Side-chain swaps in a nanobody against a hydrogenase maturation protease

The starting design was a 121-residue nanobody that the modelling could not place reliably on its target, a hydrogenase maturation protease from Actinomycetota (possibly a single domain of it). Every structure and outcome below was computed, and none was measured.

Target sequence: MNSRQKPKITVLGIGNTLMGDDGVGAAVVRDLSAEIDEPNVTMIVGETAGMGLVKHFRDSDIVIVVDSIATEAEPGTIFRFNPDEAGVLNLRSNNIHGMGVAYLVTNARLTGANPEVIVFGVQVGDVRPRDSELTPPVATAARRVCQLVLDELHSLNV

Starting nanobody: QVQLQESGGGLVQAGGSLRLSCAASGTSISIYTMGWYRQAPGKEREFVAAINSYGSTSYADSVKGRFTISRDNAKNTVYLQMNSLKPEDTAVYYCAVSMVVDPSRRRPAYWGQGTQVTVSS

Predicted starting complex, target first:
């Protein structure tokens, strides 16, 4: 029987739901919030990656980020990476939030925190202003990412 | 800079076995999906196998049951055990690093230089 404390986990969805596929991160986390009710897991929707989110990186053992990515990949392509190592793979994504996540992690570390951070990025297709509708390939990817985040939480003994 | 170096290729008789290795440098492979692809002369490069950071594996139908992908994160190395080799397996085999979660024959990847596998009848 394991008596150890469960890790504190934040699942953070980033994106503007009024900007088409840019809202995929927020959509995933809102859907997951309906399915998960665990005291050690905090679900946050941040429509921007502002400095107000630093506390979640500071106060959690693990942060799982779901965000949109703009690269040359096909829309709906799902990426999984550590923000510290994204530059080694030469990702072109500056998606509105990519620099913000790395900056948030850096700022949390300046206070002595060292969370484990995993990013799930979904390649966007259409980010023009519209109601919160995702394009079909991104909507399909969003459902897949919901399952992948559940798999991550399971592997962490949530 | 990520660098991938394949080894273990060579000439083998049909029914034989080979083990390919792919040593990575310039990054830790522990959080990424690693894959093997192959390209026979005059053909498109095709997916062979992948293993993600969770340890889940995927295989092309043509190699299922004969090939096994594995990884050793402490050695920063990925392997392809190839058993029951057929002349149709003759190709240059490439190791790839991917940040893409699900395996795909058309998925972009960073590549090694390749190692030749030749299966004689």

Residues were numbered sequentially along each chain, not by an antibody scheme. Each mutant was made from, and compared with, the best design so far, called the incumbent.

Mutant 1. G26A added a methyl group in CDR1, and V97I lengthened a branched side chain at the base of CDR3. Neither original residue had known contacts. The variant was predicted to bind the target about as well as the incumbent. Its position remained uncertain, and the swaps were not kept.

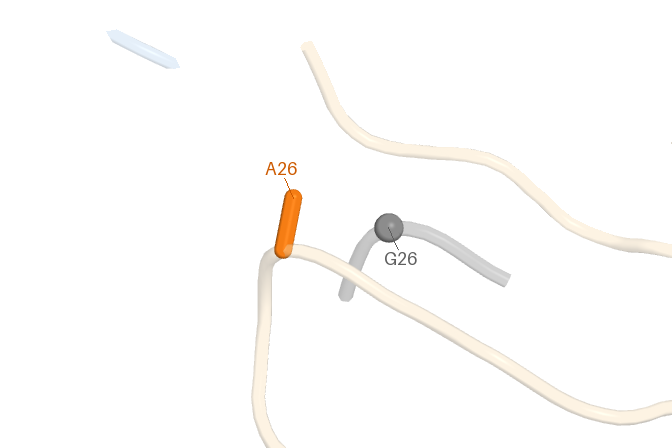
The G26A site, with no target residue near enough to draw; close-ups show old side chains in gray, new ones in orange and target residues in blue. The close-ups each come from a single predicted structure, whose polar contacts are dashed; some don't hold up in repeat predictions, and the text doesn't count them.

Mutant 2. M99L and V100S altered neighbouring CDR3 residues with no established partners, making the first branched and the second polar. The pair weakened the predicted interaction. No dependable pose emerged to explain why, and the starting design was retained.

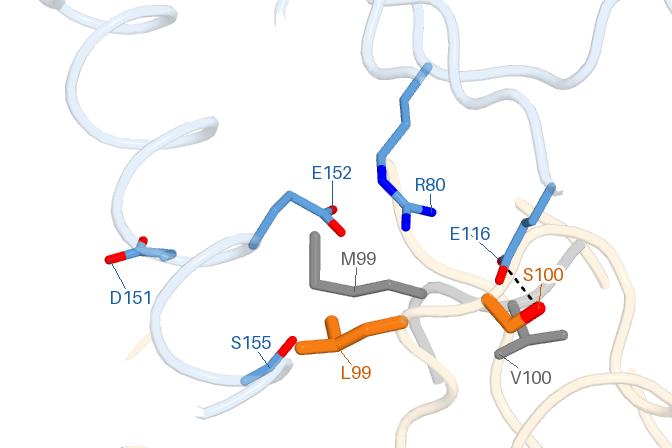
M99L and V100S near target Arg80, Asp151 and Glu152, with the old binder superposed on the new pose.

Mutant 3. I31L rearranged a hydrophobic side chain in CDR1, and V101P put a proline into CDR3, both at sites with undefined contacts. Their effect was to reduce modelled binding, and the pose stayed unresolved. Proline restricts the backbone and cannot donate a hydrogen bond, which may have contributed. Both swaps were dropped.

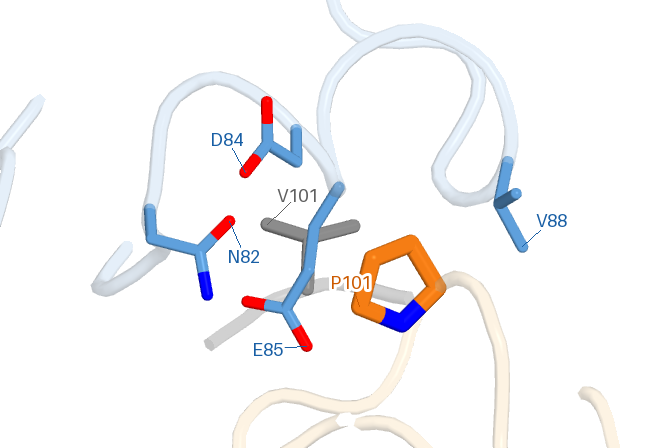
V101P near target Asn82, Asp84, Glu85 and Val88, with the old binder superposed on the new pose.

Mutant 4. Y32T in CDR1 and V100T in CDR3 replaced an aromatic and an aliphatic residue, neither with an assigned partner, by small, polar threonine. This variant was predicted to bind worse and was discarded. It had no settled orientation, and neither swap could be singled out.

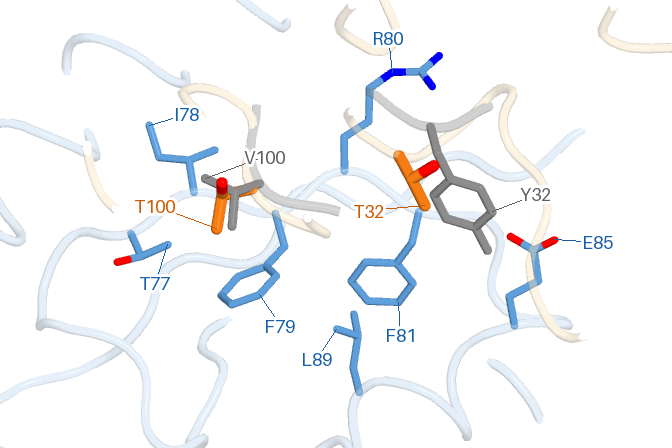
Y32T and V100T with target Thr77 to Phe81, Glu85 and Leu89.

Mutant 5. Y32F removed only the hydroxyl of the nanobody's Tyr32, whose contacts were still unknown. The swap weakened the computed interaction and was not adopted. Although no reliable interface appeared, the result suggested that the hydroxyl had a role the ring alone could not fill.

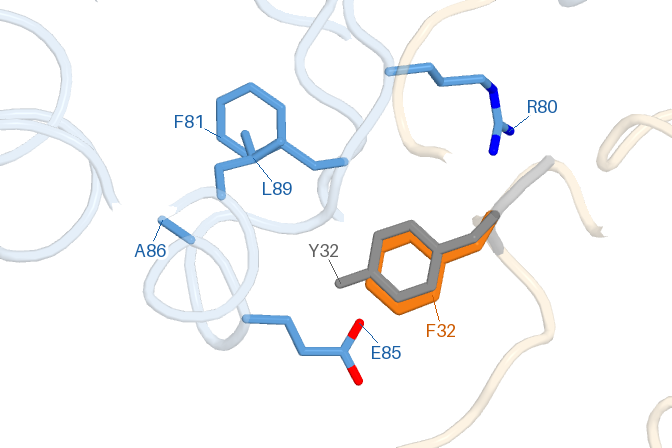
Y32F beside target Phe81, Glu85 and Leu89.

Mutant 6. Y32V exchanged the same tyrosine for a short, branched hydrocarbon. The effect was again lower predicted binding, with no trustworthy pose. Hydrophobic character alone appeared insufficient at this position, and Tyr32 stayed.

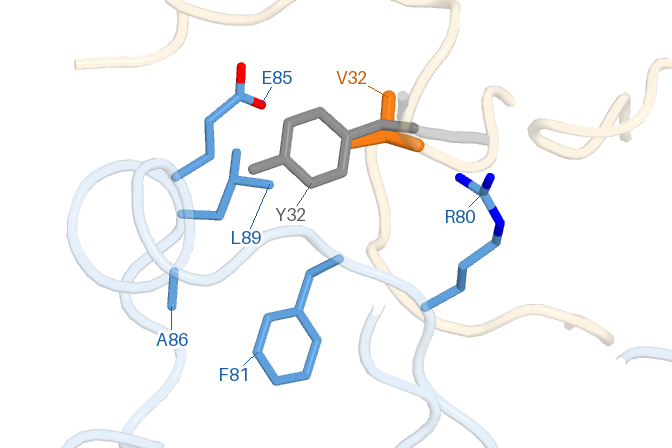
Y32V beside target Arg80, Phe81, Glu85 and Leu89.

Mutant 7. Y32L and M99I placed branched aliphatic side chains in CDR1 and CDR3, where contacts had yet to be defined. The variant was expected to bind worse and was rejected. It could not be placed with confidence either, but the result matched the other replacements of Tyr32.

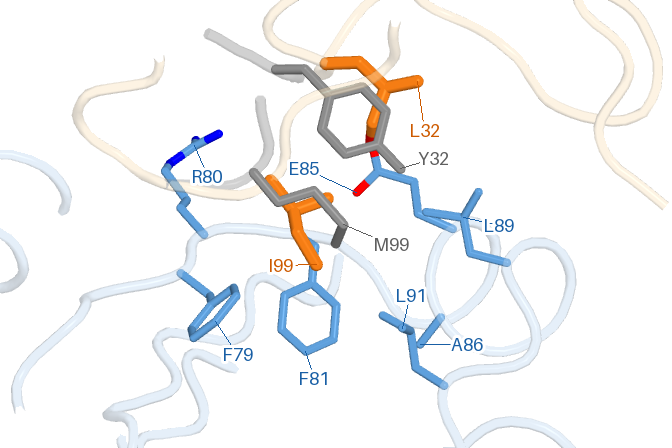
Y32L and M99I among target Phe79, Phe81, Glu85, Leu89 and Leu91.

Mutant 8. M99N and D102N turned a hydrophobic and an acidic CDR3 residue, both without known partners, into neutral amides. Together they weakened the modelled interaction. There were no dependable contacts to interpret, and neither swap was carried forward.

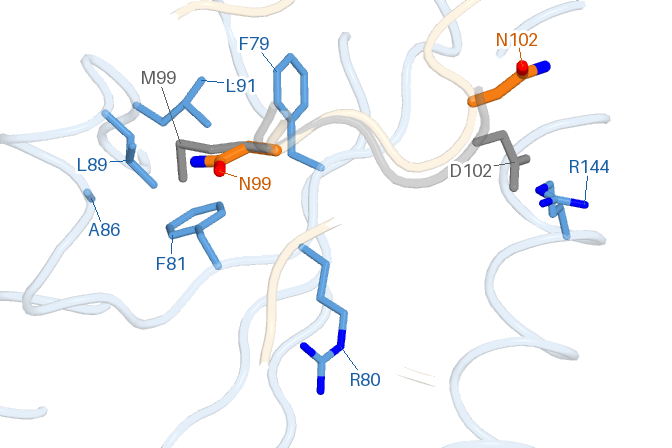
M99N and D102N with target Phe79, Phe81, Leu89 and Arg144.

Mutant 9. Y54R added a positive charge to CDR2, and D102L removed a negative one from CDR3. Neither old residue had an assignable contact. The effect was a reduction in predicted binding, unexplained because the pose remained uncertain. The starting design was still the incumbent.

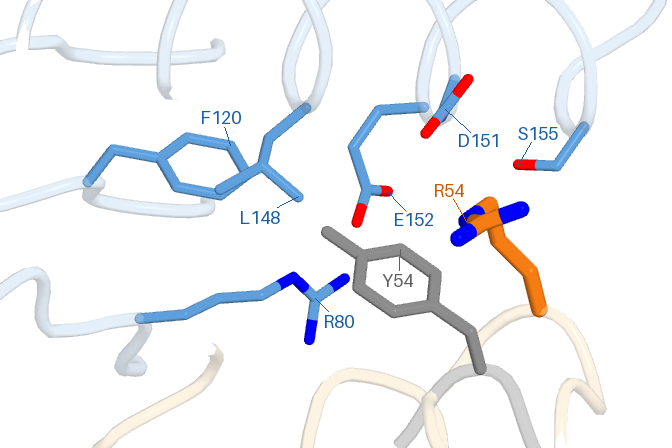
Y54R near target Arg80, Leu148, Asp151 and Glu152.

Mutant 10. V101E introduced an acid into CDR3, and S104A removed a nearby hydroxyl, again at sites with no defined contacts. The variant was predicted to bind far better and became the incumbent. It had a well-defined pose, in which Glu101 hydrogen-bonded backbone to backbone with target Ile78, packed against Ile78 and Leu148, and formed a salt bridge with Arg144. Ala104 made no lasting contact. Pairing of CDR3 with the target's strand probably anchored the complex. The salt bridge may have helped, but so may an effect of Ala104 on loop shape, as the swaps were not separated.

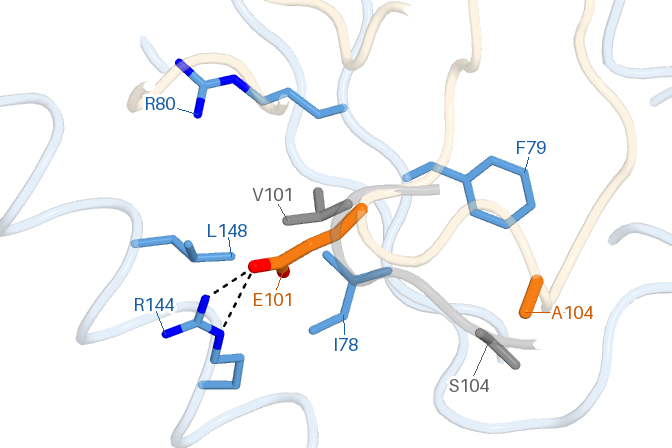
V101E and S104A with target Ile78, Arg80, Arg144 and Leu148.

Mutant 11. Y54H and E101I altered CDR2 and CDR3. Tyr54 had hydrogen-bonded to target Arg80 and the Leu148 backbone and rested against Asp151, while Glu101 had engaged Ile78, Leu148 and Arg144. The pair greatly weakened the predicted interaction and was dropped. The defined pose disappeared. Histidine may have been too short to replace tyrosine's hydrogen bonds, and isoleucine could form no salt bridge, but their shares of the loss were unknown.

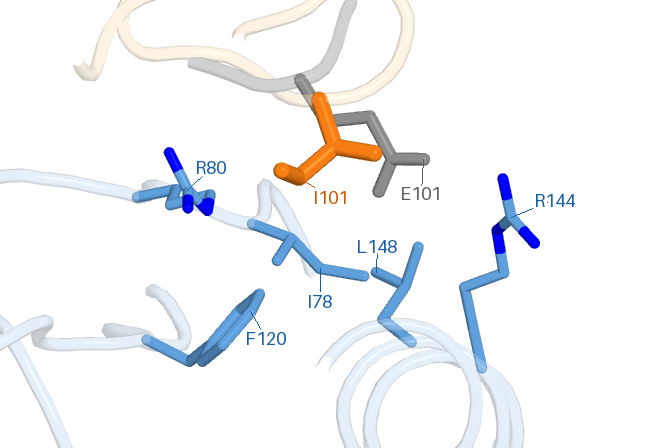
E101I near target Ile78, Arg144 and Leu148.

Mutant 12. I31Q and M99R made two hydrophobic residues polar. Ile31 had lain against target Phe81, Asn82 and Ile118, and Met99 against Phe81, Glu85, Val88 and Leu89; both had hydrogen-bonded to Arg80 through their backbones. The effect was a large fall in modelled binding, and no reliable pose survived. A long, charged arginine plausibly suited the largely hydrophobic patch poorly, although Gln31 could also have contributed. The incumbent stood.

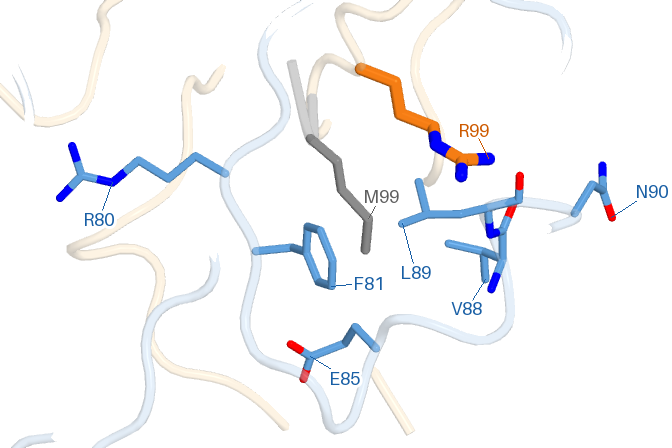
M99R near target Phe81, Glu85, Val88 and Leu89, superposed on the earlier pose.

Mutant 13. R107D reversed the charge of a CDR3 residue that had no persistent contact with the target. The variant was predicted to bind better and became the incumbent. Asp107 made no lasting contact either, but the interface shifted. The nanobody's Val2 now met target Val88, and its Tyr32 and Ala109 met Leu89. Meanwhile, Ile31 lost its hydrogen bond to target Arg80, Tyr54 left Asp151, and Met99 left Glu85. The benefit was presumably indirect, perhaps through loop shape or reduced repulsion from the target's nearby Arg92.

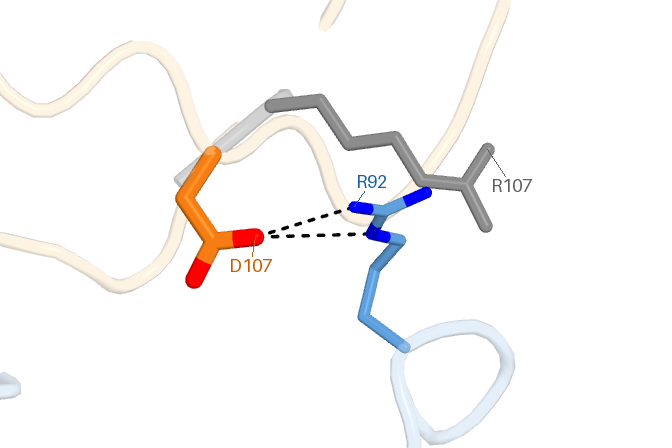
R107D and target Arg92.

Mutant 14. Y32V was tested again, now in a defined complex. Tyr32 had packed against target Phe81, Glu85 and Leu89 and hydrogen-bonded to Glu85 and the Asn82 backbone. The swap greatly weakened the computed interaction and was rejected. Val32 only grazed Arg80 and Glu85, and the nanobody's Ala109 lost Leu89. New contacts from Tyr54 to target Glu152 and from Tyr110 to Val88 did not compensate. Tyrosine evidently supplied both a broad packing surface and a polar tip, consistent with the earlier decline on changing it to phenylalanine.

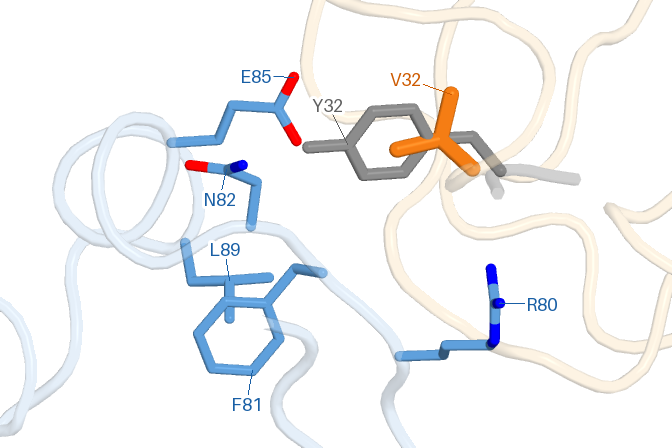
Y32V with target Arg80, Phe81, Asn82, Glu85 and Leu89.

Mutant 15. V100G removed a side chain that had rested on target Thr77 and Phe79, and A109L enlarged one that had touched Leu89. The effect was sharply reduced predicted binding, with the pose no longer defined. Glycine could have cost packing and loosened CDR3, or leucine could have crowded a close contact. Neither swap was kept.

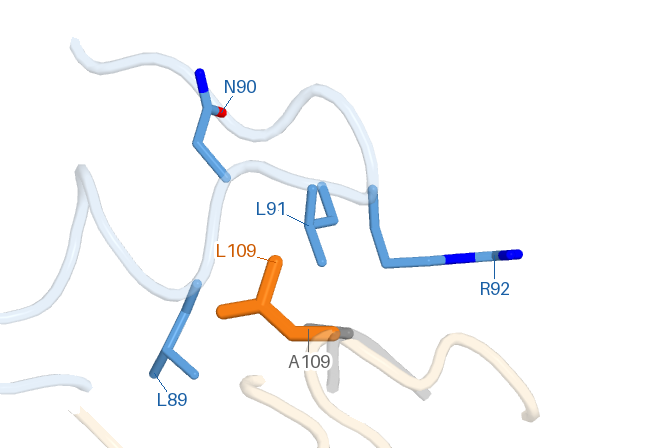
A109L near target Leu89 to Arg92, superposed on the earlier pose.

Mutant 16. M99L and V100A changed the segment of CDR3 lying along the target's strand. Met99 had packed against Phe81 and Leu89 and paired with the Arg80 backbone, while Val100 had covered Thr77 and Phe79. The variant was predicted to bind far worse and was discarded. Its placement became uncertain. Alanine offered less surface and less strand preference than valine, though a poor fit of branched Leu99 was also possible.

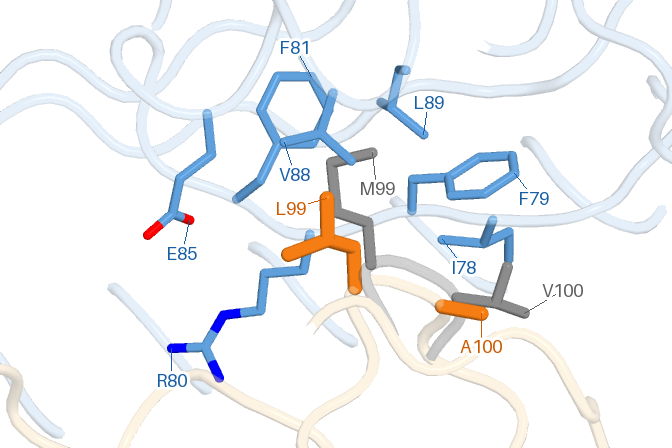
M99L and V100A with target Ile78 to Phe81, Val88 and Leu89.

Mutant 17. M99A shortened the methionine that had touched target Phe81 and Leu89. E101V restored the original valine in place of the glutamate that had reached Ile78, Leu148 and Arg144. The pair strengthened the predicted interaction, and this mutant became the incumbent. Ala99 packed against Phe79 and Phe81, Val101 packed against Ile78, and both kept their backbone hydrogen bonds. Ile31 regained its bond to target Arg80 and touched Ile118, while Tyr110 lost contact with Leu89. The Arg144 salt bridge was therefore dispensable in this background. Compact side chains may have let the backbones pair more snugly, but neither swap could be credited alone.

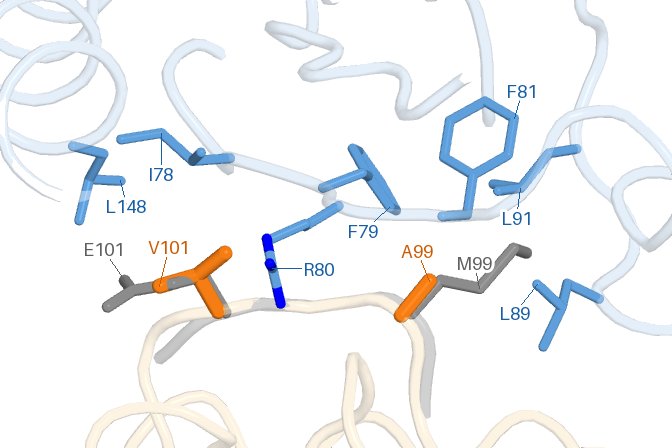
M99A and E101V with target Ile78 to Phe81, Leu89 and Leu148.

Mutant 18. I31G removed a CDR1 side chain that had packed against target Arg80, Phe81, Asn82 and Ile118. Its effect was to leave predicted binding about as it was, so the incumbent was retained. Gly31 lost that packing but kept the backbone hydrogen bond to Arg80. The nanobody's Tyr54 gained a hydrogen bond to target Glu152, and its Ser53 lost one to Arg80. The isoleucine side chain apparently contributed little despite its contacts.

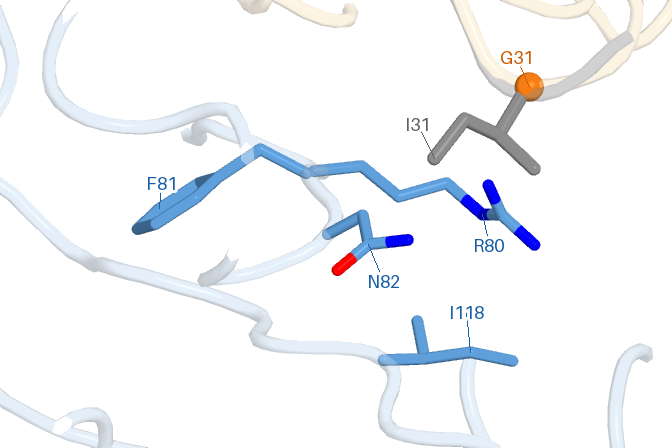
I31G with target Arg80, Phe81, Asn82 and Ile118.

The best design overall was mutant 17, which differed from the start by M99A, S104A and R107D. It had a confidently modelled interface and was predicted to bind far better than the starting nanobody.

Final nanobody: QVQLQESGGGLVQAGGSLRLSCAASGTSISIYTMGWYRQAPGKEREFVAAINSYGSTSYADSVKGRFTISRDNAKNTVYLQMNSLKPEDTAVYYCAVSAVVDPARRDPAYWGQGTQVTVSS

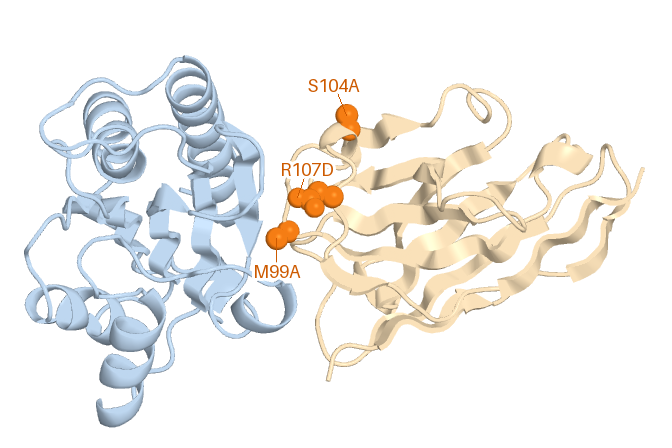
The final complex, with the target in pale blue, the nanobody in pale orange and side chains that differ from the start as orange spheres.

The predictions favored a binder that laid CDR3 along the target's strand from Thr77 to Phe81, with backbone hydrogen bonds from position 99 to Arg80 and from position 101 to Ile78. The best combination there was a small Ala99 against Phe79 and Phe81, Val100 over Thr77 and Phe79, and Val101 on Ile78. Glutamate also served at 101, but its charge was not required.

The clearest side-chain preference was for the nanobody's Tyr32, whose ring and hydroxyl suited the mixed surface of target Phe81, Asn82, Glu85 and Leu89. Ser53 and Tyr54 offered hydroxyls to target Arg80, whereas position 31 seemed to need little beyond its backbone. Around this core, Val2 and Ala109 met the target's helical Val88 and Leu89, Thr27 hydrogen-bonded to Glu85, and Arg105 paired with Glu74 and bonded to Thr77. Away from direct contact, aspartate was favored over arginine at 107, and Ala104 was retained without being tested alone.

The predictions argued most directly against replacing Tyr32. On the weaker evidence of paired swaps, they also disfavored replacing Tyr54, shrinking Val100 or making it polar, enlarging Ala109, and placing proline at 101 or a branched, polar or charged residue at 99.